# Designing a minibinder for ribosomal protein uL22

The target was large ribosomal subunit protein uL22 from Rhodospirillum centenum.

Target sequence: MGKPAAERRLSENEAQAFARLIRSSPRKLNLVAQLIRGKAAGEALALLTFSKRRVAGEVKKVLQSAIANAENNHQLDVDRLYVSHATVGRALVMKRFHARARGRGARVEKWFSNLTVVVRERADEPVQEAAE

Starting binder: QPSEENVSPYTLRLLARLALLGADEEDEEEEEEEGEDDFSEEEIDRVAAELKKEYIAFLEAEANQ

Computed backbone of the complex, before any changes:
Amino acid sequence: MGKPAAERRLSENEAQAFARLIRSSPRKLNLVAQLIRGKAAGEALALLTFSKRRVAGEVKKVLQSAIANAENNHQLDVDRLYVSHATVGRALVMKRFHARARGRGARVEKWFSNLTVVVRERADEPVQEAAE
Amino acid sequence: QPSEENVSPYTLRLLARLALLGADEEDEEEEEEEGEDDFSEEEIDRVAAELKKEYIAFLEAEANQ
Repeated sequence: MGKPAAERRLSENEAQAFARLIRSSPRKLNLVAQLIRGKAAGEALALLTFSKRRVAGEVKKVLQSAIANAENNHQLDVDRLYVSHATVGRALVMKRFHARARGRGARVEKWFSNLTVVVRERADEPVQEAAE
Repeated sequence: QPSEENVSPYTLRLLARLALLGADEEDEEEEEEEGEDDFSEEEIDRVAAELKKEYIAFLEAEANQ
């Protein structure tokens, strides 16, 4: 708790979830975020499950929370949700010394990252009809 | 329709990069040395092609549930 986040301007067809201090580097977490960015919620979950990465499991948890928020708070259709935003930020780095690796003081950095996932219900079929 | 379009090459290349980082899966404590990405484009493309077959099979298995 505690840090004021700027208010998000989410439309009624959007929902978000946020995770603080995910134990992963921003680089690795951002690769997973890029993987799901723009994907339908179901496809994003499949990709995260297929990857079998620990960090993908953390992202999956956040994505599932965003989906649940969309369903519970806005009555949105899960089958029409897609990942509109997946943003990674640096949160914390802990510098530790481990005297094990290769017999010398290894400089170990433990990265913690923040993740924000926004899901949005796709516009129904009328959008493409109207555009024509 | 299982997919709107074929699996994107961009997505497959991201999966390949994640797979090539596989040695780091359980050792988050040494991430200070991951600042470099030395994977060649050819290696990424080769792994992406392999993952395409696996991912399509994975999706077909899910659809048959």

All structures and outcomes described here were predicted by computation rather than measured.

## The binder's helices and the target's L35 and F50

The first design made the changes K53R and E54S in the binder's second helix. K53 had no lasting contact with the target, while E54 lay against target F50. The variant was predicted to bind about as well as the starting design, which remained the running best. The pose shifted, but S54 still met F50, suggesting that this contact did not require a carboxylate.

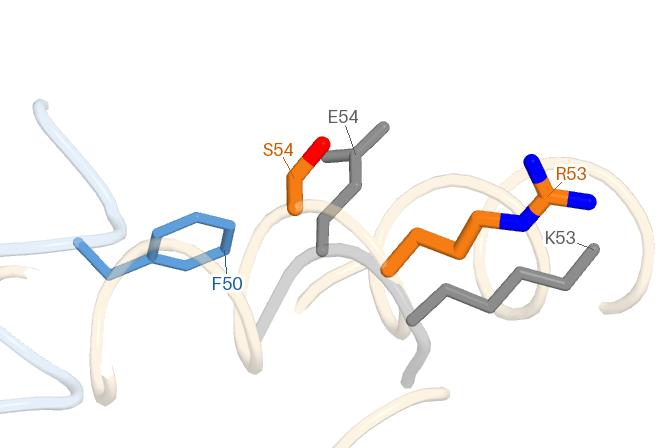
E54S and K53R with target F50, showing old side chains in gray, new ones in orange and target residues in blue. Only one of the repeated predictions is pictured each time, with dashes for its possible hydrogen bonds; the discussion ignores those that don't recur across predictions.

The second design combined T11K in the first helix with E29L in the loop between the helices. T11 had hydrogen-bonded to target K39 and packed against K39 and L47. E29 had hydrogen-bonded to target H98, touched V108 and formed a salt bridge with K110. These changes were expected to make binding far weaker. No reliable pose emerged. Placing lysine beside target K39 and removing the partner of K110 were both plausible causes.

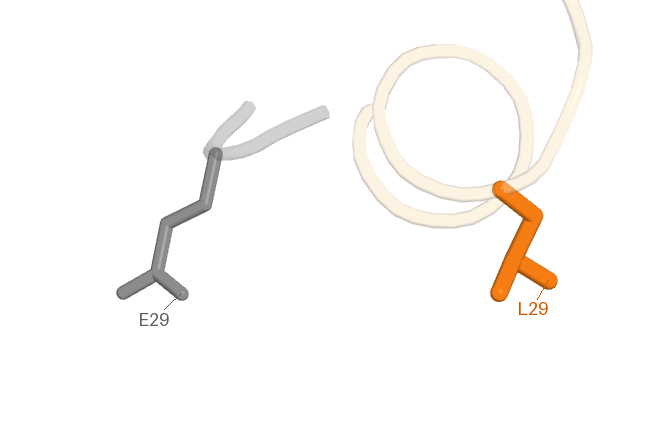
E29L, with the old binder laid onto the new pose and no target residue near enough to draw.

The third design carried L14S and E32Y. L14, in the first helix, had rested on target Q34 and L35, while loop residue E32 only grazed target R107. Binding was predicted to be weaker than for the running best. The binder could not be placed with confidence. Serine offers little of leucine's nonpolar surface, which may have mattered, although E32Y could also have contributed.

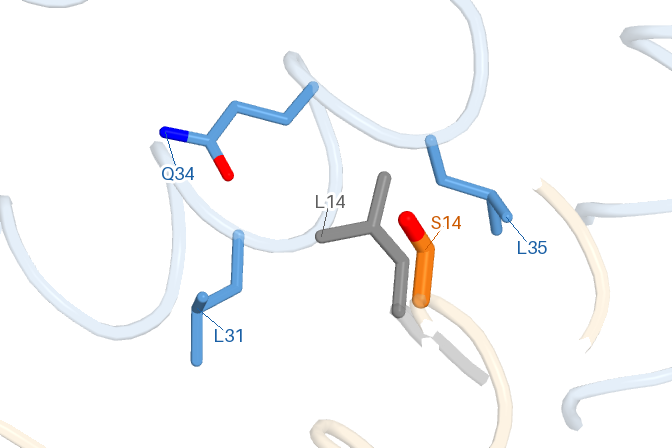
L14S with target L31, Q34 and L35.

The fourth design changed the second helix with L51Y and F58L. Both original residues had packed against target F50, and F58 also reached A46 and T49. The predicted consequence for complex formation was a large loss. With no dependable pose, the reason was uncertain: tyrosine may have crowded F50, or leucine may have covered less of the target helix than phenylalanine had.

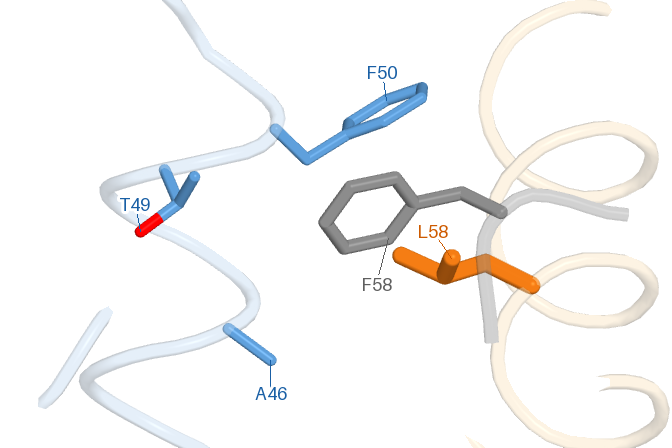
F58L with target A46, T49 and F50.

The fifth design paired L14Q with E31Q. L14 had contacted target Q34 and L35, and loop residue E31 had brushed target E109 and W111. The variant was modelled as a worse binder than the running best. Its pose was unresolved. Glutamine is much closer to leucine in size than serine is, so the two results hinted that position 14 needed nonpolar character, though neither change was tested alone.

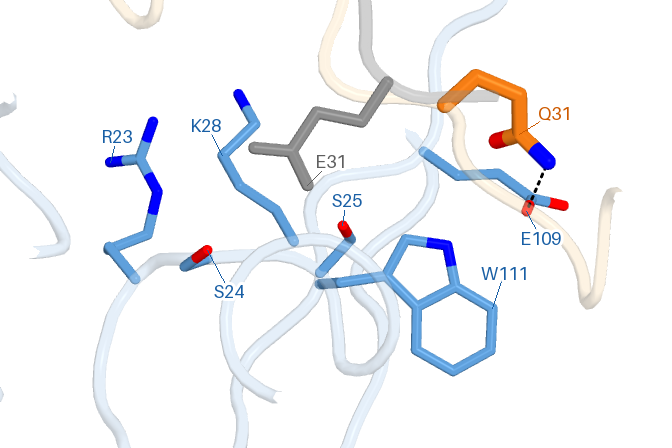
E31Q with target R23, S24, S25, K28, E109 and W111.

## The binder's acidic stretch and the edges of the interface

The sixth design put E33L and D37P into the loop. E33 had no regular partner, while D37 formed a salt bridge with target R27. Adding the pair was expected to make binding slightly tighter, and this became the running best. L33 found no partner, P37 only skimmed R27, and binder Y10 lost its hydrogen bond to target Q34. The contacts did not explain the gain, though proline may have usefully restricted the loop.

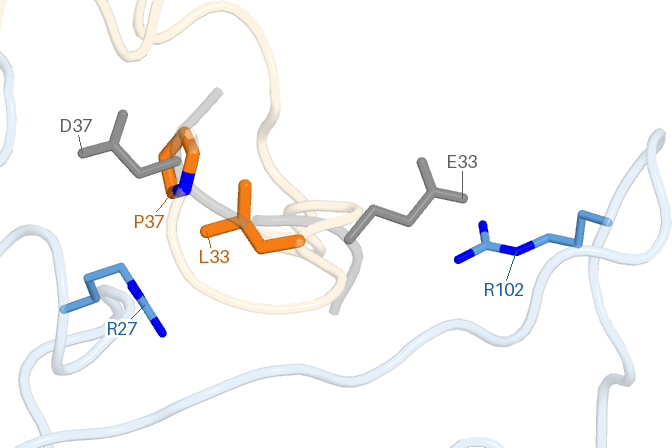
D37P and E33L with target R27 and R102.

The seventh design added D24Y and D27Q near the end of the first helix. D24 had formed salt bridges with target K28 and R53, and D27 a backbone hydrogen bond to target R23. Binding was predicted to be stronger than for the running best, so both changes were carried forward. Neither new residue held a contact, but binder L21 now packed against target K28, and binder E25 formed a salt bridge with that lysine. The benefit may therefore have come indirectly, through how the helix settled around K28.

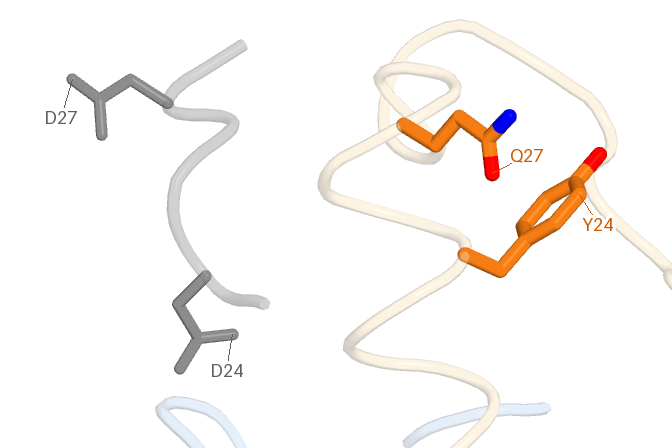
D27Q and D24Y, with the old binder laid onto the new pose and no target residue near enough to draw.

The eighth design combined R17Q with K53R. R17, in the first helix, had lightly touched target L31 and Q34, while binder K53 had no stable contact. The computed effect on complex formation was a loss. Q17 brushed only L31, the new arginine stayed unengaged, and binder L21 came away from target K28. Because K53R had appeared earlier in a neutral design, R17Q was the likelier cause.

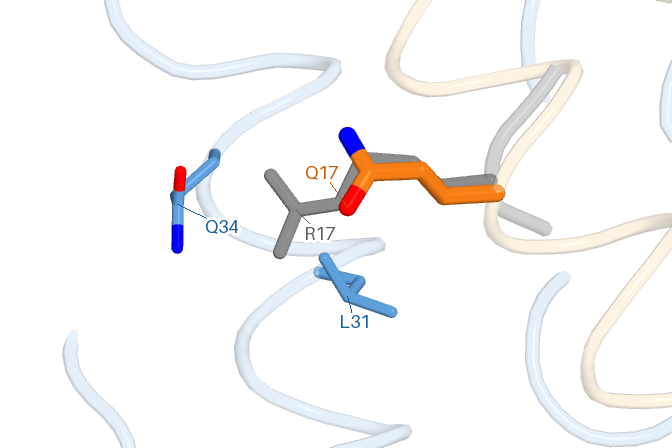
R17Q with target L31 and Q34.

The ninth design tried Y10T in the first helix and E30Q in the loop. Y10 by now only grazed target Q34, and E30 had no persistent contact. The variant was predicted to be about as good a binder as the running best, and was not kept. Neither new residue engaged the target, although hydrogen bonds appeared from binder N6 to target E43 and from binder E31 to the backbone of target S25. The ring at position 10 seemed dispensable.

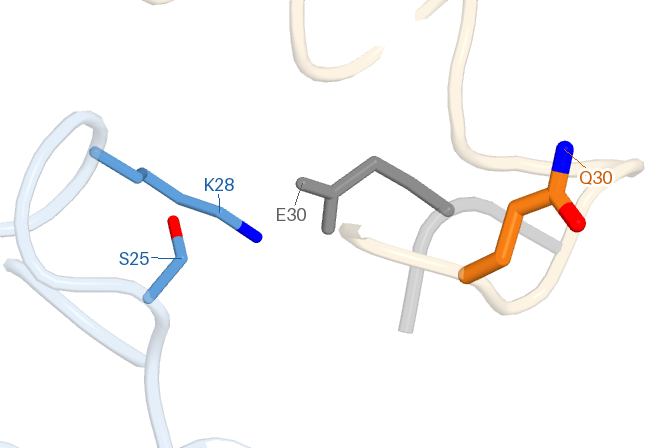
E30Q with target S25 and K28.

The tenth design made E30V in the loop, with E43A and E54R in the second helix. Of these binder glutamates, only E54 had a lasting contact, with target F50. The changes were expected to tighten binding, and this design became the running best. Binder R54 still lay against F50, while V30 and A43 had no regular partners. Salt bridges appeared from binder E31 to target K110 and from binder E32 to target R23 and K28. Removing surplus negative charge may have helped the remaining glutamates settle against these basic residues, but no single change could be credited.

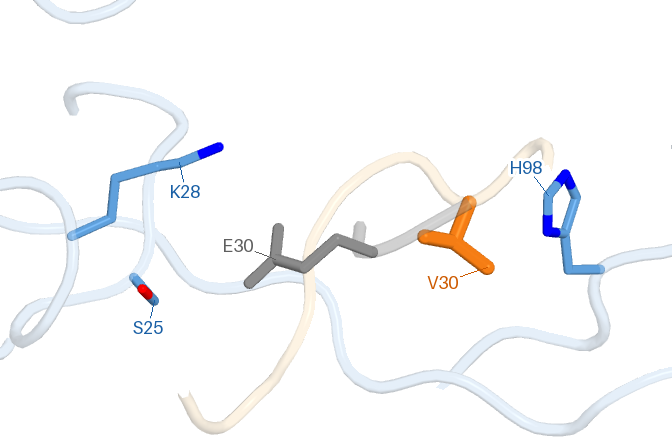
E30V with target S25, K28 and H98.

## The binder's first helix and the target from K28 to K39

The eleventh design carried T11D, E28L and I56A. T11 had hydrogen-bonded to target K39 and packed against K39 and L47. Binder E28 and I56, one in each helix, had no lasting contacts at this stage. The prediction was that binding was probably weaker than for the running best. D11 formed a salt bridge with K39 and touched target L35 but left L47, while L28 and A56 stayed unengaged. Loop salt bridges to target K110 and R23 were also lost, so the new charge pair may not have repaid what was given up.

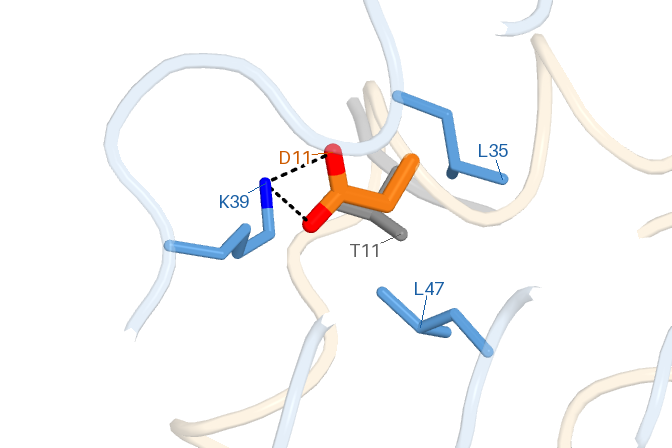
T11D with target L35, K39 and L47.

The twelfth design joined T11D to L12M and the reversal R54E. T11 had sat against target K39 and L47, L12 had no regular partner, and binder R54 lay on target F50. The predicted result for complex formation was a loss. M12 grazed L47 and E54 kept the F50 contact. D11 again paired with K39, but lay close to target E43. Repulsion between those carboxylates may have offset the salt bridge, a reminder that a new charge feels all its neighbours.

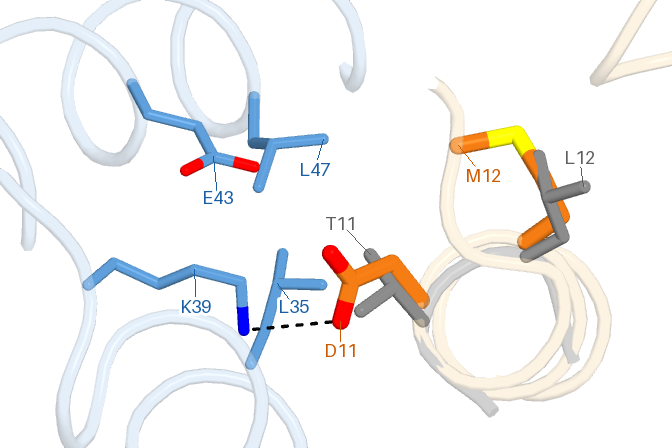
T11D and L12M with target L35, K39, E43 and L47.

The thirteenth design made L15V and E25Y in the first helix. L15 had packed against target L35 and F50, and E25 had formed a salt bridge with target K28. The variant was modelled as a far worse binder than the running best. No trustworthy pose was found. Valine is shorter than leucine and less suited to a helix, and tyrosine cannot replace a negative charge, so either change could have been responsible.

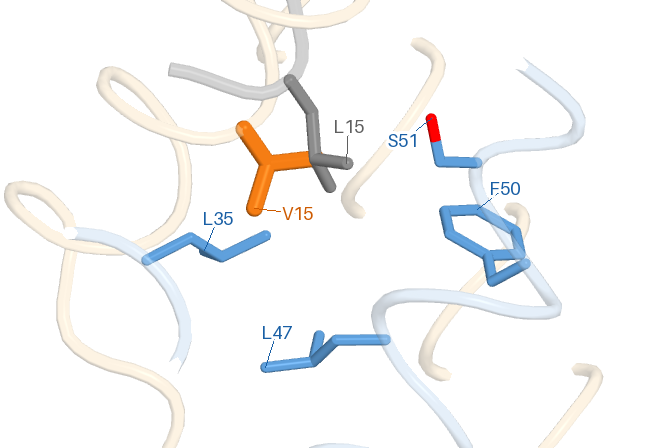
L15V with target L35, L47, F50 and S51.

The fourteenth design paired T11D with L21I, also in the first helix. T11 had contacted target K39 and L47, and L21 had rested on target K28. Adding these changes was expected to weaken binding. D11 again bridged to K39 while sitting near target E43, and I21 only skimmed target K28 and L31. Binder E31 and E32 also lost contacts. Every design containing T11D had now leaned the same way with different companions, which made aspartate the common suspect.

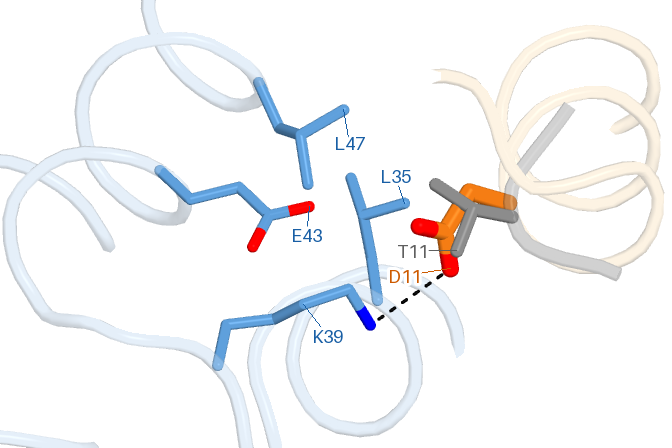
T11D with target L35, K39, E43 and L47.

The fifteenth design combined T11W with the loop change G35D. T11 had supplied the hydrogen bond to target K39 and packing on L47, while G35 had brushed target R27. Binding was predicted to be far weaker than for the running best. D35 gained a salt bridge with R27. W11 lay against target L35 and K39 without the hydrogen bond or the L47 contact, and binder E31 and E32 again lost partners. Tryptophan was possibly too bulky for the niche that threonine had filled.

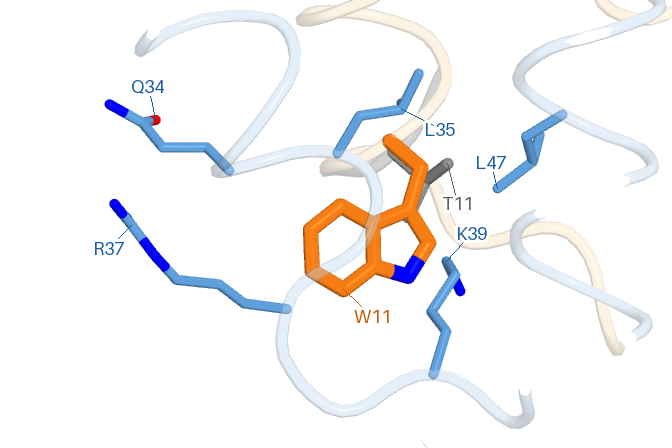
T11W with target Q34, L35, R37, K39 and L47.

The sixteenth design introduced A19E and G22E in the first helix, where both small residues had just reached target R53. The computed consequence for complex formation was a loss. E19 formed a salt bridge with R53, and E22 one with target K28. However, the pose shifted: binder L18 left target L31, and binder E31 lost its pairing with target R23 and K110. The longer side chains seemed to have won their salt bridges by displacing the helix.

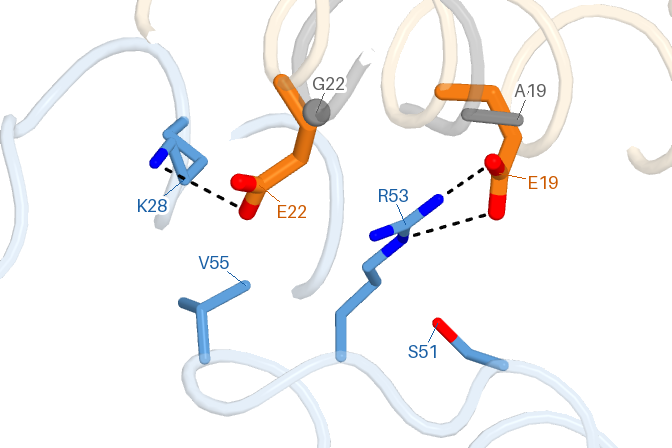
G22E and A19E with target K28, S51, R53 and V55.

The seventeenth design carried N6Y, L14T and L15Y. N6, in the loop before the first helix, had grazed target E43. L14 had packed against target Q34 and L35, and L15 against target L35 and F50. The variant was predicted to be a much poorer binder than the running best. Its placement was too uncertain to read contacts from. As with earlier changes at positions 14 and 15, disturbed leucine packing around target L35 was a reasonable explanation.

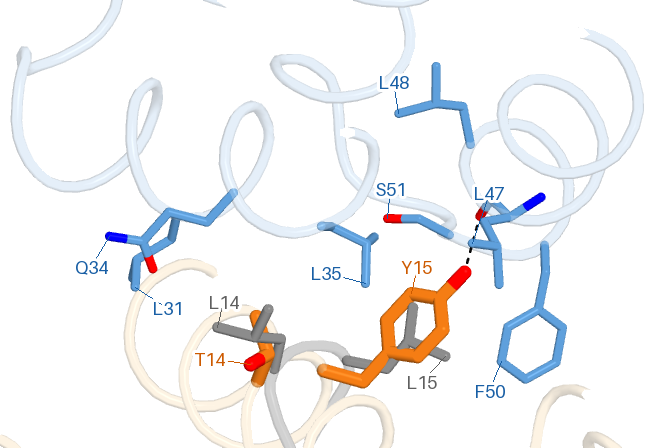
L15Y and L14T with target residues including L31, Q34, L35, L47 and F50.

The eighteenth design made N6R and T11Y. N6 had lightly touched target E43, and T11 had engaged target K39 and L47. The changes were expected to make binding far weaker. R6 found no lasting partner. Y11 packed against target L35 and K39 and hydrogen-bonded to the backbone of target R37, but gave up the K39 hydrogen bond and the L47 contact. Like tryptophan, tyrosine may have been too large here.

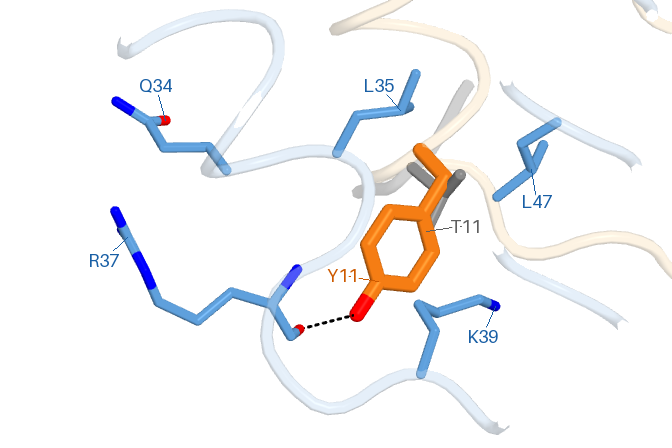
T11Y with target Q34, L35, R37, K39 and L47.

## The whole interface

The best design overall was the tenth, which carried D24Y, D27Q, E30V, E33L, D37P, E43A and E54R. It was predicted to bind far better than the starting design, and its interface was modelled with moderate confidence.

Final binder: QPSEENVSPYTLRLLARLALLGAYEEQEEVEELEGEPDFSEEAIDRVAAELKKRYIAFLEAEANQ

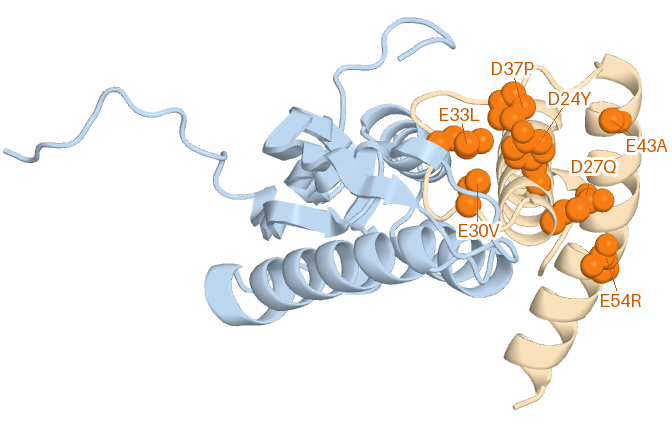
The final complex, with the target in pale blue, the binder in pale orange and side chains that differ from the start as orange spheres.

The predictions favored keeping a largely nonpolar face against the target's helices. On the binder's first helix, L14, L15 and L18 covered target L31, V32, Q34, L35 and F50, while L21 rested on target K28. On the second, L51, Y55 and F58 gathered around target F50 and reached A46, L47 and T49. Binder position 54 was more tolerant, touching F50 as glutamate, serine or arginine. At position 11 the preference was for threonine, small and uncharged, which could both hydrogen-bond to target K39 and pack against L47.

Beside this face, the predictions favored acidic side chains at particular sites: binder E25, E31 and E32, paired with target R23, K28 and K110. Elsewhere they favored less negative charge. Every retained change replaced an aspartate or glutamate, mostly with a residue that made little or no contact, so the benefit appeared to be indirect.

Because changes always came in groups, the lessons for single positions remained inferences. Within that limit, the predictions favored avoiding charged or bulky residues at binder position 11, replacements for the leucines at 14 and 15, joint changes to L51 and F58, and glutamates in place of the small residues at 19 and 22, even where a change offered a new salt bridge.